Editing a nanobody against a DUF5640 domain-containing protein

The target, a DUF5640 domain-containing protein from Chryseobacterium: MKKLIFTLSLVVLPLFSCSSSDNDEQTTNPTTVNNKINPPAWIIGKWTSYLGDTAYQSYTFSNGDIVMSMGGYSQSYKYIADNGGYSQTSSDTEFTFILANGGVSQIFKFKKVTATKLNFDNGNSITEFIKE

The starting nanobody, numbered sequentially rather than by an antibody scheme: QVQLVESGGGLVQAGGSLRLSCAASRSNISFLHMGWYRQAPGKQRELVADIFIDGKALYADSVKGRFTIARDNAKNTAYLQMNSLKPEDTAVYYCNAMDLERLYLTLWGQGTQVTVSS

Backbone model:
Amino acid sequence: MKKLIFTLSLVVLPLFSCSSSDNDEQTTNPTTVNNKINPPAWIIGKWTSYLGDTAYQSYTFSNGDIVMSMGGYSQSYKYIADNGGYSQTSSDTEFTFILANGGVSQIFKFKKVTATKLNFDNGNSITEFIKE
Amino acid sequence: QVQLVESGGGLVQAGGSLRLSCAASRSNISFLHMGWYRQAPGKQRELVADIFIDGKALYADSVKGRFTIARDNAKNTAYLQMNSLKPEDTAVYYCNAMDLERLYLTLWGQGTQVTVSS
């Protein structure tokens, strides 16, 4: 009788703690959360403005990133968003985001004109962008 | 903060020439994308010419062959040479800069008036 201590403390923590150690999740876990940049479906893709027949500036919208391209130069906004410098609002016809860095901010306003045309309003000018 | 100062505007006869200058202070223009925009009365501000960090230049079709943008990094200044001016070139001309490496805001000068008389 003294040798058969049934651990009804089987509730008994040991199995529970071992099972919850969750080794399986470690192999598939995502490394980064970048959901701050979440453009609406209608703006996903690459959009280009033109100066005459020449491509001038592009914005590429994807889930988790916005990339601006100009003159062979490209800049991702993911880093500034990961550091708290991004906010957005969206609707079926408008997408606005704000970049803030070093005490300075800028508003980017995109308005849907058609399925393949946007108007970009930077506060000083309005520029047409065409979906590629 | 970076400041942009335009100069060289004025009144000129049709067919004449002007050279606009944009001097930058508190920054080195060799790190800036620079350009010229213009705004005629009642119109949106429109891109006229851009010069990239590598010196490649782009022009609006309406000015191509007549206007030349250049940068002089030693003088920390960008230029717009305007030849064969037409009355429709009458506008306020604005210098513009963007620091593509630091995601700084687009910066504007105060503008310089160009008036082309017929």
């Amino acid at each position: 009788m003294k040798k058969l201590i049934f651990t009804l403390s089987l509730v008994v923590l040991p199995l529970f703690s071992c099972s919850s150690s969750d080794n399986d999740e470690q192999t598939t876990n995502p490394t980064t959360v970048n959901n701050k940049i979440n453009p609406p479906a209608w703006i996903i893709g690459k959009w280009t403005s033109y100066l005459g027949d020449t491509a001038y500036q592009s914005y590429t919208f994807s889930n988790g990133d916005i990339v601006m391209s100009m003159g062979g130069y490209s800049q991702s906004y993911k880093y500034i968003a990961d550091n708290g410098g991004y906010s957005q609002t969206s609707s079926d016809t408008e997408f606005t985001f704000i970049l803030a860095n070093g005490g300075v901010s800028q508003i980017f306003k995109f308005k849907k004109v058609t399925a393949t045309k946007l108007n970009f309003d930077n506060g000083n000018s309005i520029t047409e962008f065409i979906k590629e | 903060q970076v400041q942009l100062v335009e100069s060289g505007g004025g009144l000129v006869q049709a067919g004449g020439s002007l050279r606009l200058s944009c001097a930058a202070s508190r920054s080195n223009i060799s790190f800036l994308h620079m350009g010229w925009y213009r705004q005629a009365p009642g119109k949106q501000r429109e891109l006229v010419a851009d010069i990239f960090i590598d010196g490649k230049a782009l022009y609006a079709d309406s000015v191509k062959g007549r206007f030349t943008i250049a940068r002089d990094n030693a003088k920390n200044t960008a230029y717009l040479q305007m030849n064969s001016l037409k009355p429709e070139d009458t506008a306020v001309y604005y210098c513009n800069a963007m620091d593509l490496e630091r995601l700084y805001l687009t910066l504007w000068g105060q503008g310089t008036q160009v008036t082309v008389s017929s």

All structures and binding outcomes here were computed, and none was tested by experiment.

1. The L103I substitution was predicted to be neutral with respect to affinity. In the binder's CDR3, Leu103 had rested against target Gln75, Tyr77 and Ile80. The binder shifted, and Ile103 met Ile80 and Leu99 instead. Trading one nonpolar contact for another apparently gained nothing, and the starting design remained the baseline.

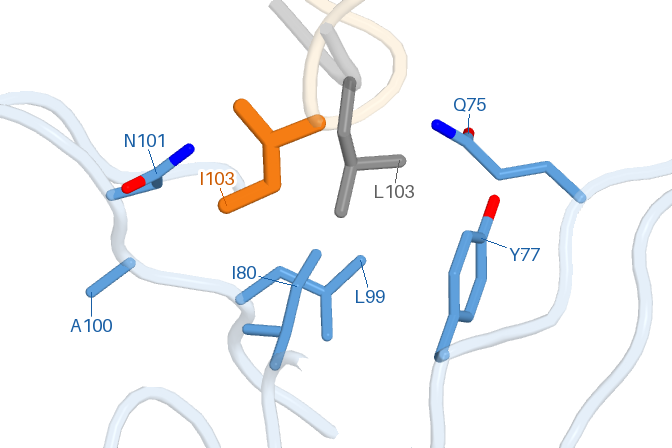
L103I near target Gln75, Tyr77, Ile80 and Leu99, with the old side chain gray, the new one orange and target residues blue. Throughout, dashed lines are the polar contacts of just the one model drawn; some don't hold up in repeat predictions, and the text doesn't count them.

2. Applied to this binder, L58F+L105K was predicted to be detrimental to binding. Leu58 in CDR2 had lain against target Thr54 and Tyr56, and Leu105 in CDR3 against target Val104. The variant could not be placed reliably, so its contacts were unknown. A charged lysine may suit a nonpolar neighbor poorly, but neither edit was isolated, and both were dropped.

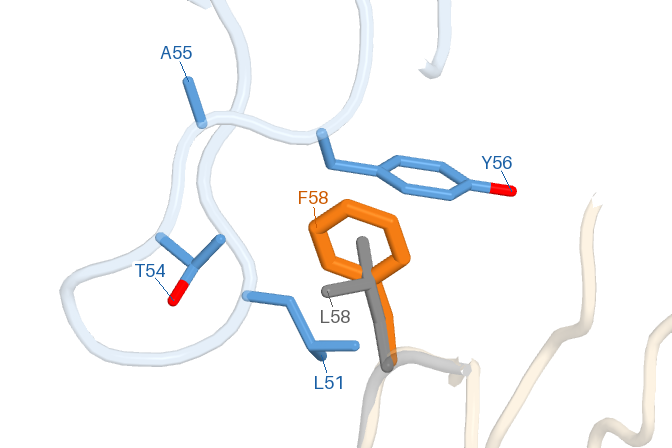
L58F laid onto the baseline pose, beside target Thr54 and Tyr56.

3. With E101L, the predicted hold of the binder on the target was essentially unchanged. Glu101 in CDR3 had no consistent partner, and leucine only grazed target Gln75. Binder Ile53 gained contact with target Tyr73, while binder Leu103 left Ile80 for Met68 and Tyr73. Position 101 seemed too peripheral to profit from a hydrophobic side chain, and the baseline stood.

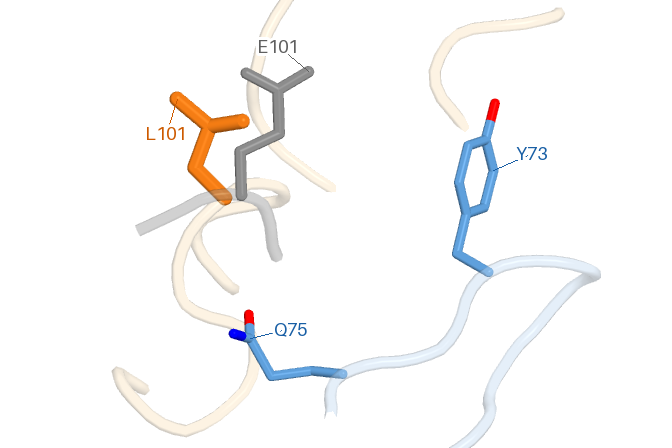
E101L beside target Tyr73 and Gln75.

4. The E101K substitution had little effect on predicted affinity. Where glutamate had made no lasting contact, Lys101 formed a backbone hydrogen bond to target Gln75, and binder Thr106 added a hydrogen bond to target Gln106. Tolerance of negative, nonpolar and positive residues suggested that this side chain mattered little. The edit was not kept.

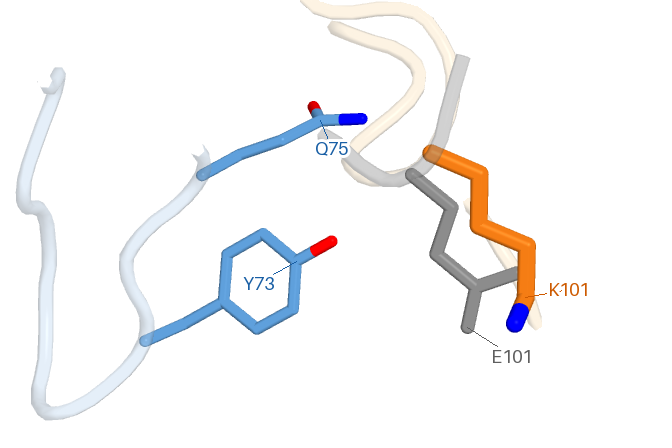
E101K near target Tyr73 and Gln75, with the old binder laid onto the new pose.

5. Applied to the baseline, D50T+L58F was predicted to be neutral for binding. Asp50 in CDR2 had both touched and hydrogen-bonded to target Tyr56, whereas threonine kept only the packing. Phe58 retained target Thr54 but exchanged Tyr56 for Leu51. Binder His33 and Ile53 reached target Tyr73, and binder Tyr104 made a backbone hydrogen bond to Gln75. Gains and losses may have canceled, and neither edit was retained.

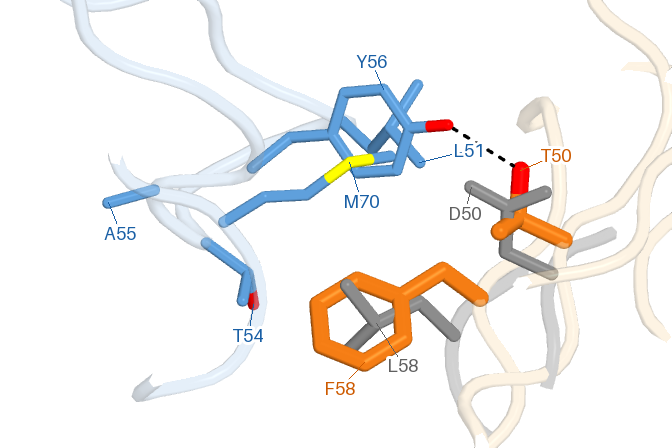
D50T+L58F among target Leu51, Thr54, Tyr56 and Met70.

6. With D50V, the predicted hold on the target tightened greatly. Valine gave up the hydrogen bond to target Tyr56 but still lay against that residue. The binder repositioned, with its Leu103 leaving target Ile80 and gaining Met68, and its Tyr104 settling against Ile80 and Leu99. Burying a carboxylate carries a desolvation cost that a hydrogen bond may not repay, so a small nonpolar group probably suited this aromatic surface better. This variant became the baseline.

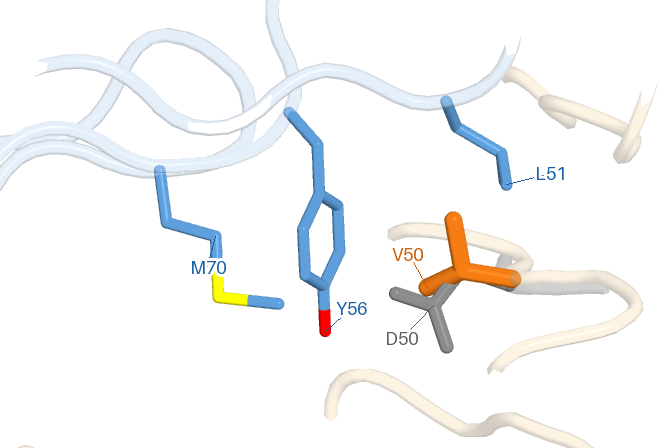
D50V beside target Leu51, Tyr56 and Met70.

7. The V50E+T106A substitutions sharply reduced predicted affinity. Val50 had contacted target Tyr56, and Thr106 in CDR3 had made a backbone hydrogen bond to target Gln106. No dependable pose emerged for the variant. Restoring an acid at position 50 plausibly restored the burial penalty, although a contribution from Ala106 could not be excluded. The baseline was retained.

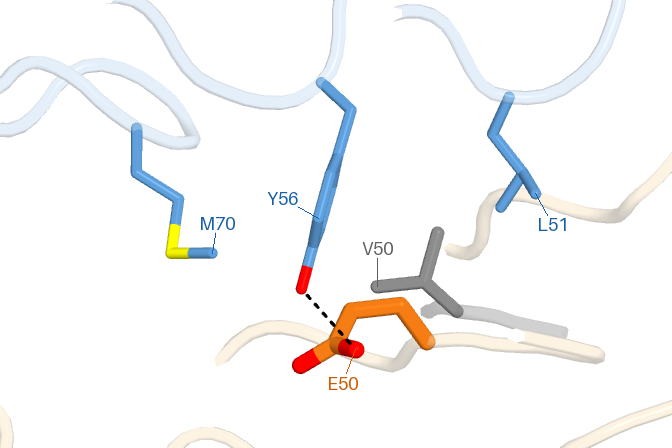
V50E near target Leu51, Tyr56 and Met70.

8. Applied to the baseline, L103K+Y104L was predicted to be detrimental to binding. Leu103 had touched target Met68, Tyr73 and Gln75, of which lysine kept only Gln75. Tyr104 had contacted target Ile80, Leu99 and Phe108, with a backbone hydrogen bond to Gln106. In the shifted pose, Leu104 lay against Leu99, Ala100 and Asn101. Lost hydrophobic packing at either position could have been responsible, and the pair was discarded.

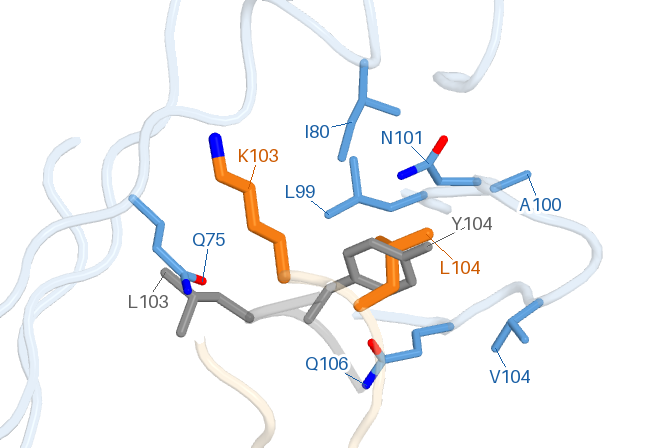
L103K+Y104L near target Gln75, Ile80, Leu99, Asn101 and Gln106.

9. With L58Y, the modelled hold on the target loosened markedly. Leucine had touched both target Thr54 and Tyr56, but tyrosine kept only Thr54 and the binder moved. The larger ring may have fitted poorly along this strand. Size alone was an incomplete explanation, however, because phenylalanine had been tolerated alongside Thr50. The hydroxyl or the different neighbor at position 50 may have mattered. Leu58 stayed in the baseline.

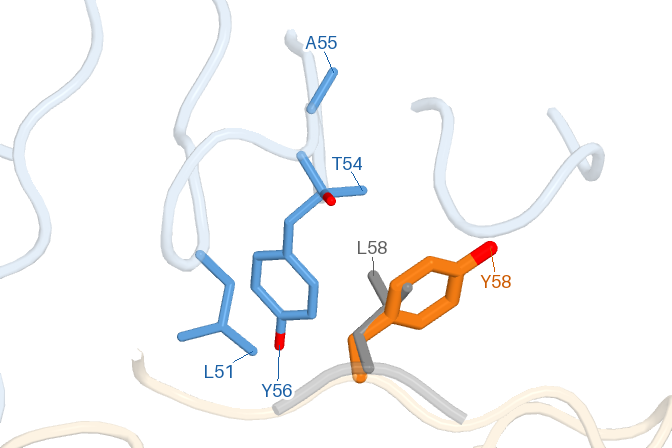
L58Y beside target Leu51, Thr54, Ala55 and Tyr56.

10. The L103N substitution left predicted affinity about the same. Asparagine gave up leucine's contacts with target Met68, Tyr73 and Gln75 and merely brushed Ile80 and Asn101. As the pose changed, binder Tyr104 lost its backbone hydrogen bond to target Gln106 and its contact with Phe108. The contacts did not explain why these losses cost so little, but position 103 evidently did not require a hydrophobic residue. The baseline was unchanged.

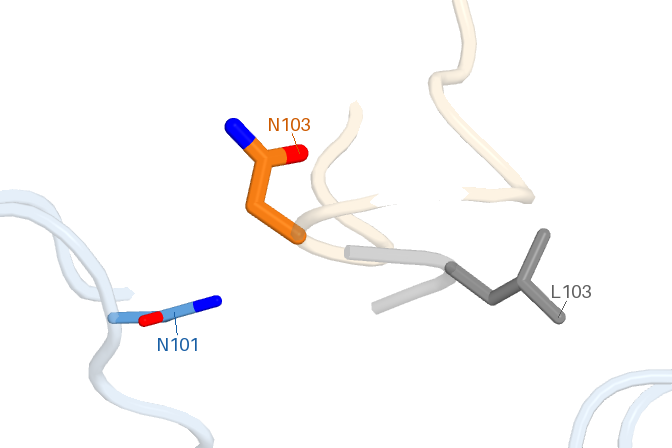
L103N near target Asn101, with the old binder laid onto the new pose.

11. Applied to the baseline, L58Q+T106E was predicted to be beneficial for binding. Gln58 kept target Thr54, exchanged Tyr56 for Leu51, and hydrogen-bonded to the backbone of Ala55, which leucine's side chain cannot do. Whereas Thr106 had made a backbone hydrogen bond to target Gln106, the longer Glu106 bonded to Asn122. Binder Leu105 gained contact with target Gln106, while framework Arg45 lost its packing against target Asn124. Both new side chains found polar partners, so neither could be credited alone. Both joined Val50 in the new baseline.

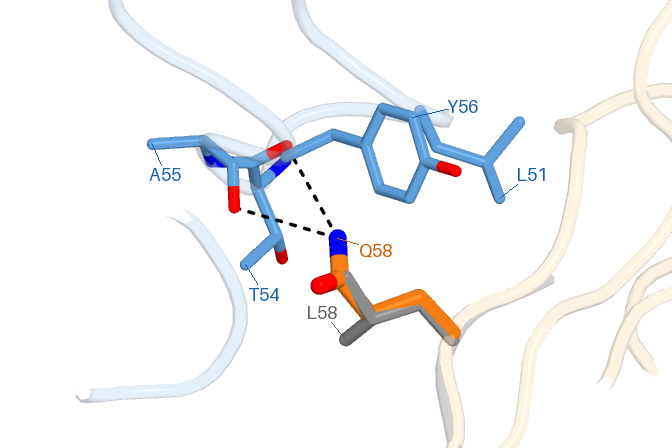
L58Q beside target Leu51, Thr54, Ala55 and Tyr56.

12. With L103T, the predicted hold on the target tightened. In the current baseline, Leu103 lay against target Gln75 and Asn101. Thr103 instead formed a backbone hydrogen bond to Asn101 and nestled against target Gly102 and Val104. The binder shifted: its His33 bonded to the backbone of target Met70, its Met98 met Met68, and its Arg45 regained Asn124, although Gln58 lost Leu51. A compact side chain may have let CDR3 sit closer to the target loop. The edit was carried forward.

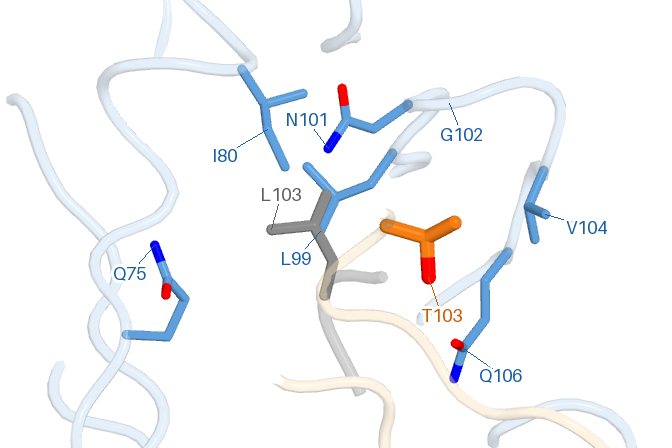
L103T near target Gln75, Asn101, Gly102 and Val104.

13. The Y59W+Y104L substitutions greatly reduced predicted affinity. Tyr59 in CDR2 had only skimmed target Leu51, and tryptophan did little more, brushing Leu51 and Gly52. Position 104 moved from target Gln75 to Tyr77 and Leu99. In the altered pose, binder His33 lost its hydrogen bond to Met70, Arg45 parted from Asn124, and binder Asp61 approached the similarly charged target Asp53. Lost bonds and repulsion probably contributed, but neither edit could be singled out. The baseline stood.

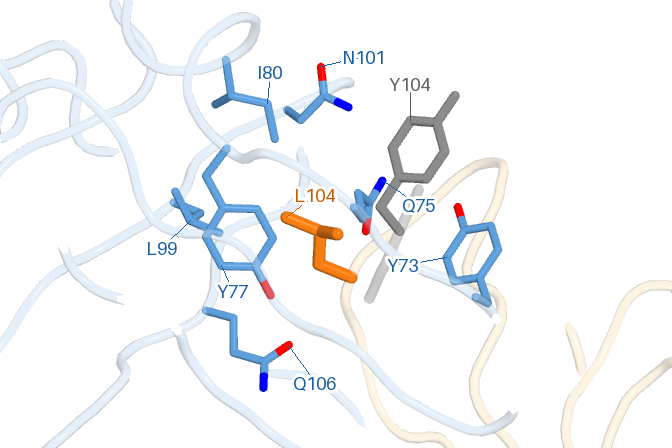
Y104L near target Gln75, Tyr77 and Leu99.

14. Applied to the baseline, V50F+L105H was predicted to be highly detrimental to binding. Val50 had rested on target Tyr56, and Leu105 was by now surrounded by target Leu99, Val104, Ser105, Gln106 and Phe108. The variant had no trustworthy pose. Phenylalanine may have crowded Tyr56, or the more polar histidine may have suited leucine's largely hydrophobic site poorly. Both edits were rejected.

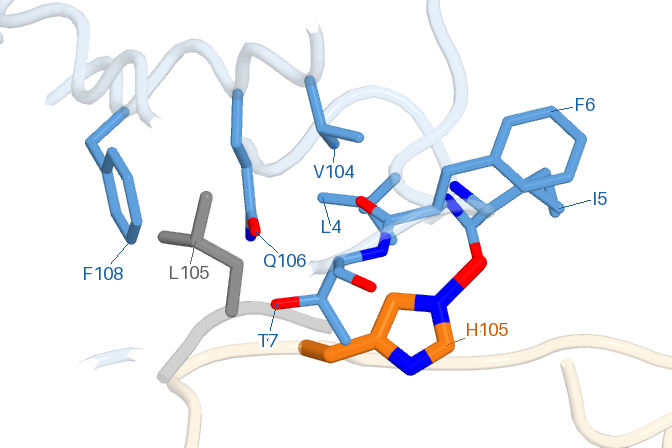
L105H with target residues including Val104, Gln106 and Phe108.

15. With Y104K, the predicted hold on the target was about the same. Tyr104 had leaned on target Gln75, and lysine preserved that contact while adding a backbone hydrogen bond to it. The aromatic ring therefore appeared dispensable in this pose, perhaps because lysine's methylene groups could pack in its place. The baseline kept tyrosine.

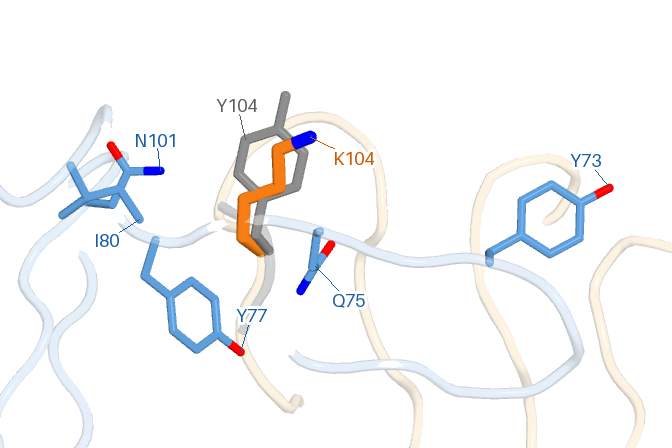
Y104K near target Tyr73, Gln75 and Tyr77.

The best design was the variant from paragraph 12, which carried D50V+L58Q+L103T+T106E. It was predicted to bind far better than the starting nanobody, with a confidently modelled interface.

Its sequence: QVQLVESGGGLVQAGGSLRLSCAASRSNISFLHMGWYRQAPGKQRELVAVIFIDGKAQYADSVKGRFTIARDNAKNTAYLQMNSLKPEDTAVYYCNAMDLERTYLELWGQGTQVTVSS

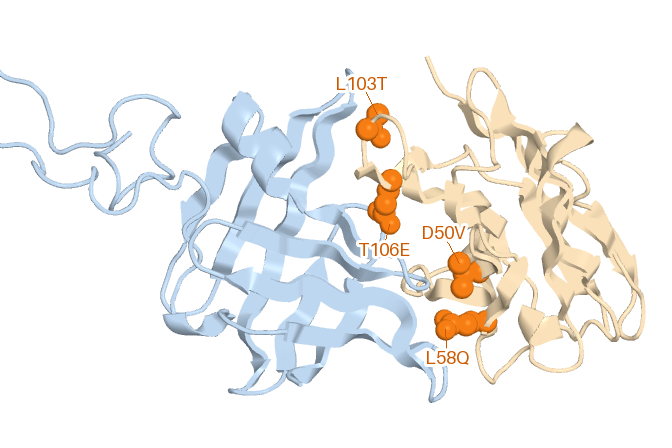
The final complex, with the target pale blue, the binder pale orange and the side chains that differ from the start as orange spheres.

The predictions favored a binder that covered the target's nonpolar patches and supplied hydrogen bonds around them. Target Tyr56 was covered by binder Leu47, Val50 and Phe52, and a small nonpolar residue at position 50 gave the clearest gain. Binder Leu105 occupied the patch around target Leu99, Val104 and Phe108, while His33 and Met98 lay against Met70. Framework Tyr37, Arg45 and Trp108 met the target's Asn124–Ser125 loop.

Among polar residues, the predictions favored compact Thr103 beside target Asn101 and Gly102. They also favored Gln58 and Glu106 as a pair, reaching the backbone of target Ala55 and the Gln106 and Asn122 region, respectively. Binder position 101 was permissive, and position 104 accepted lysine as well as tyrosine.

The predictions disfavored aspartate at position 50, relative to valine, and tyrosine at position 58. Glutamate or phenylalanine at 50, lysine at 103, leucine at 104, and lysine or histidine at 105 also warranted caution, as did Trp59 and Ala106, although each appeared only in paired edits.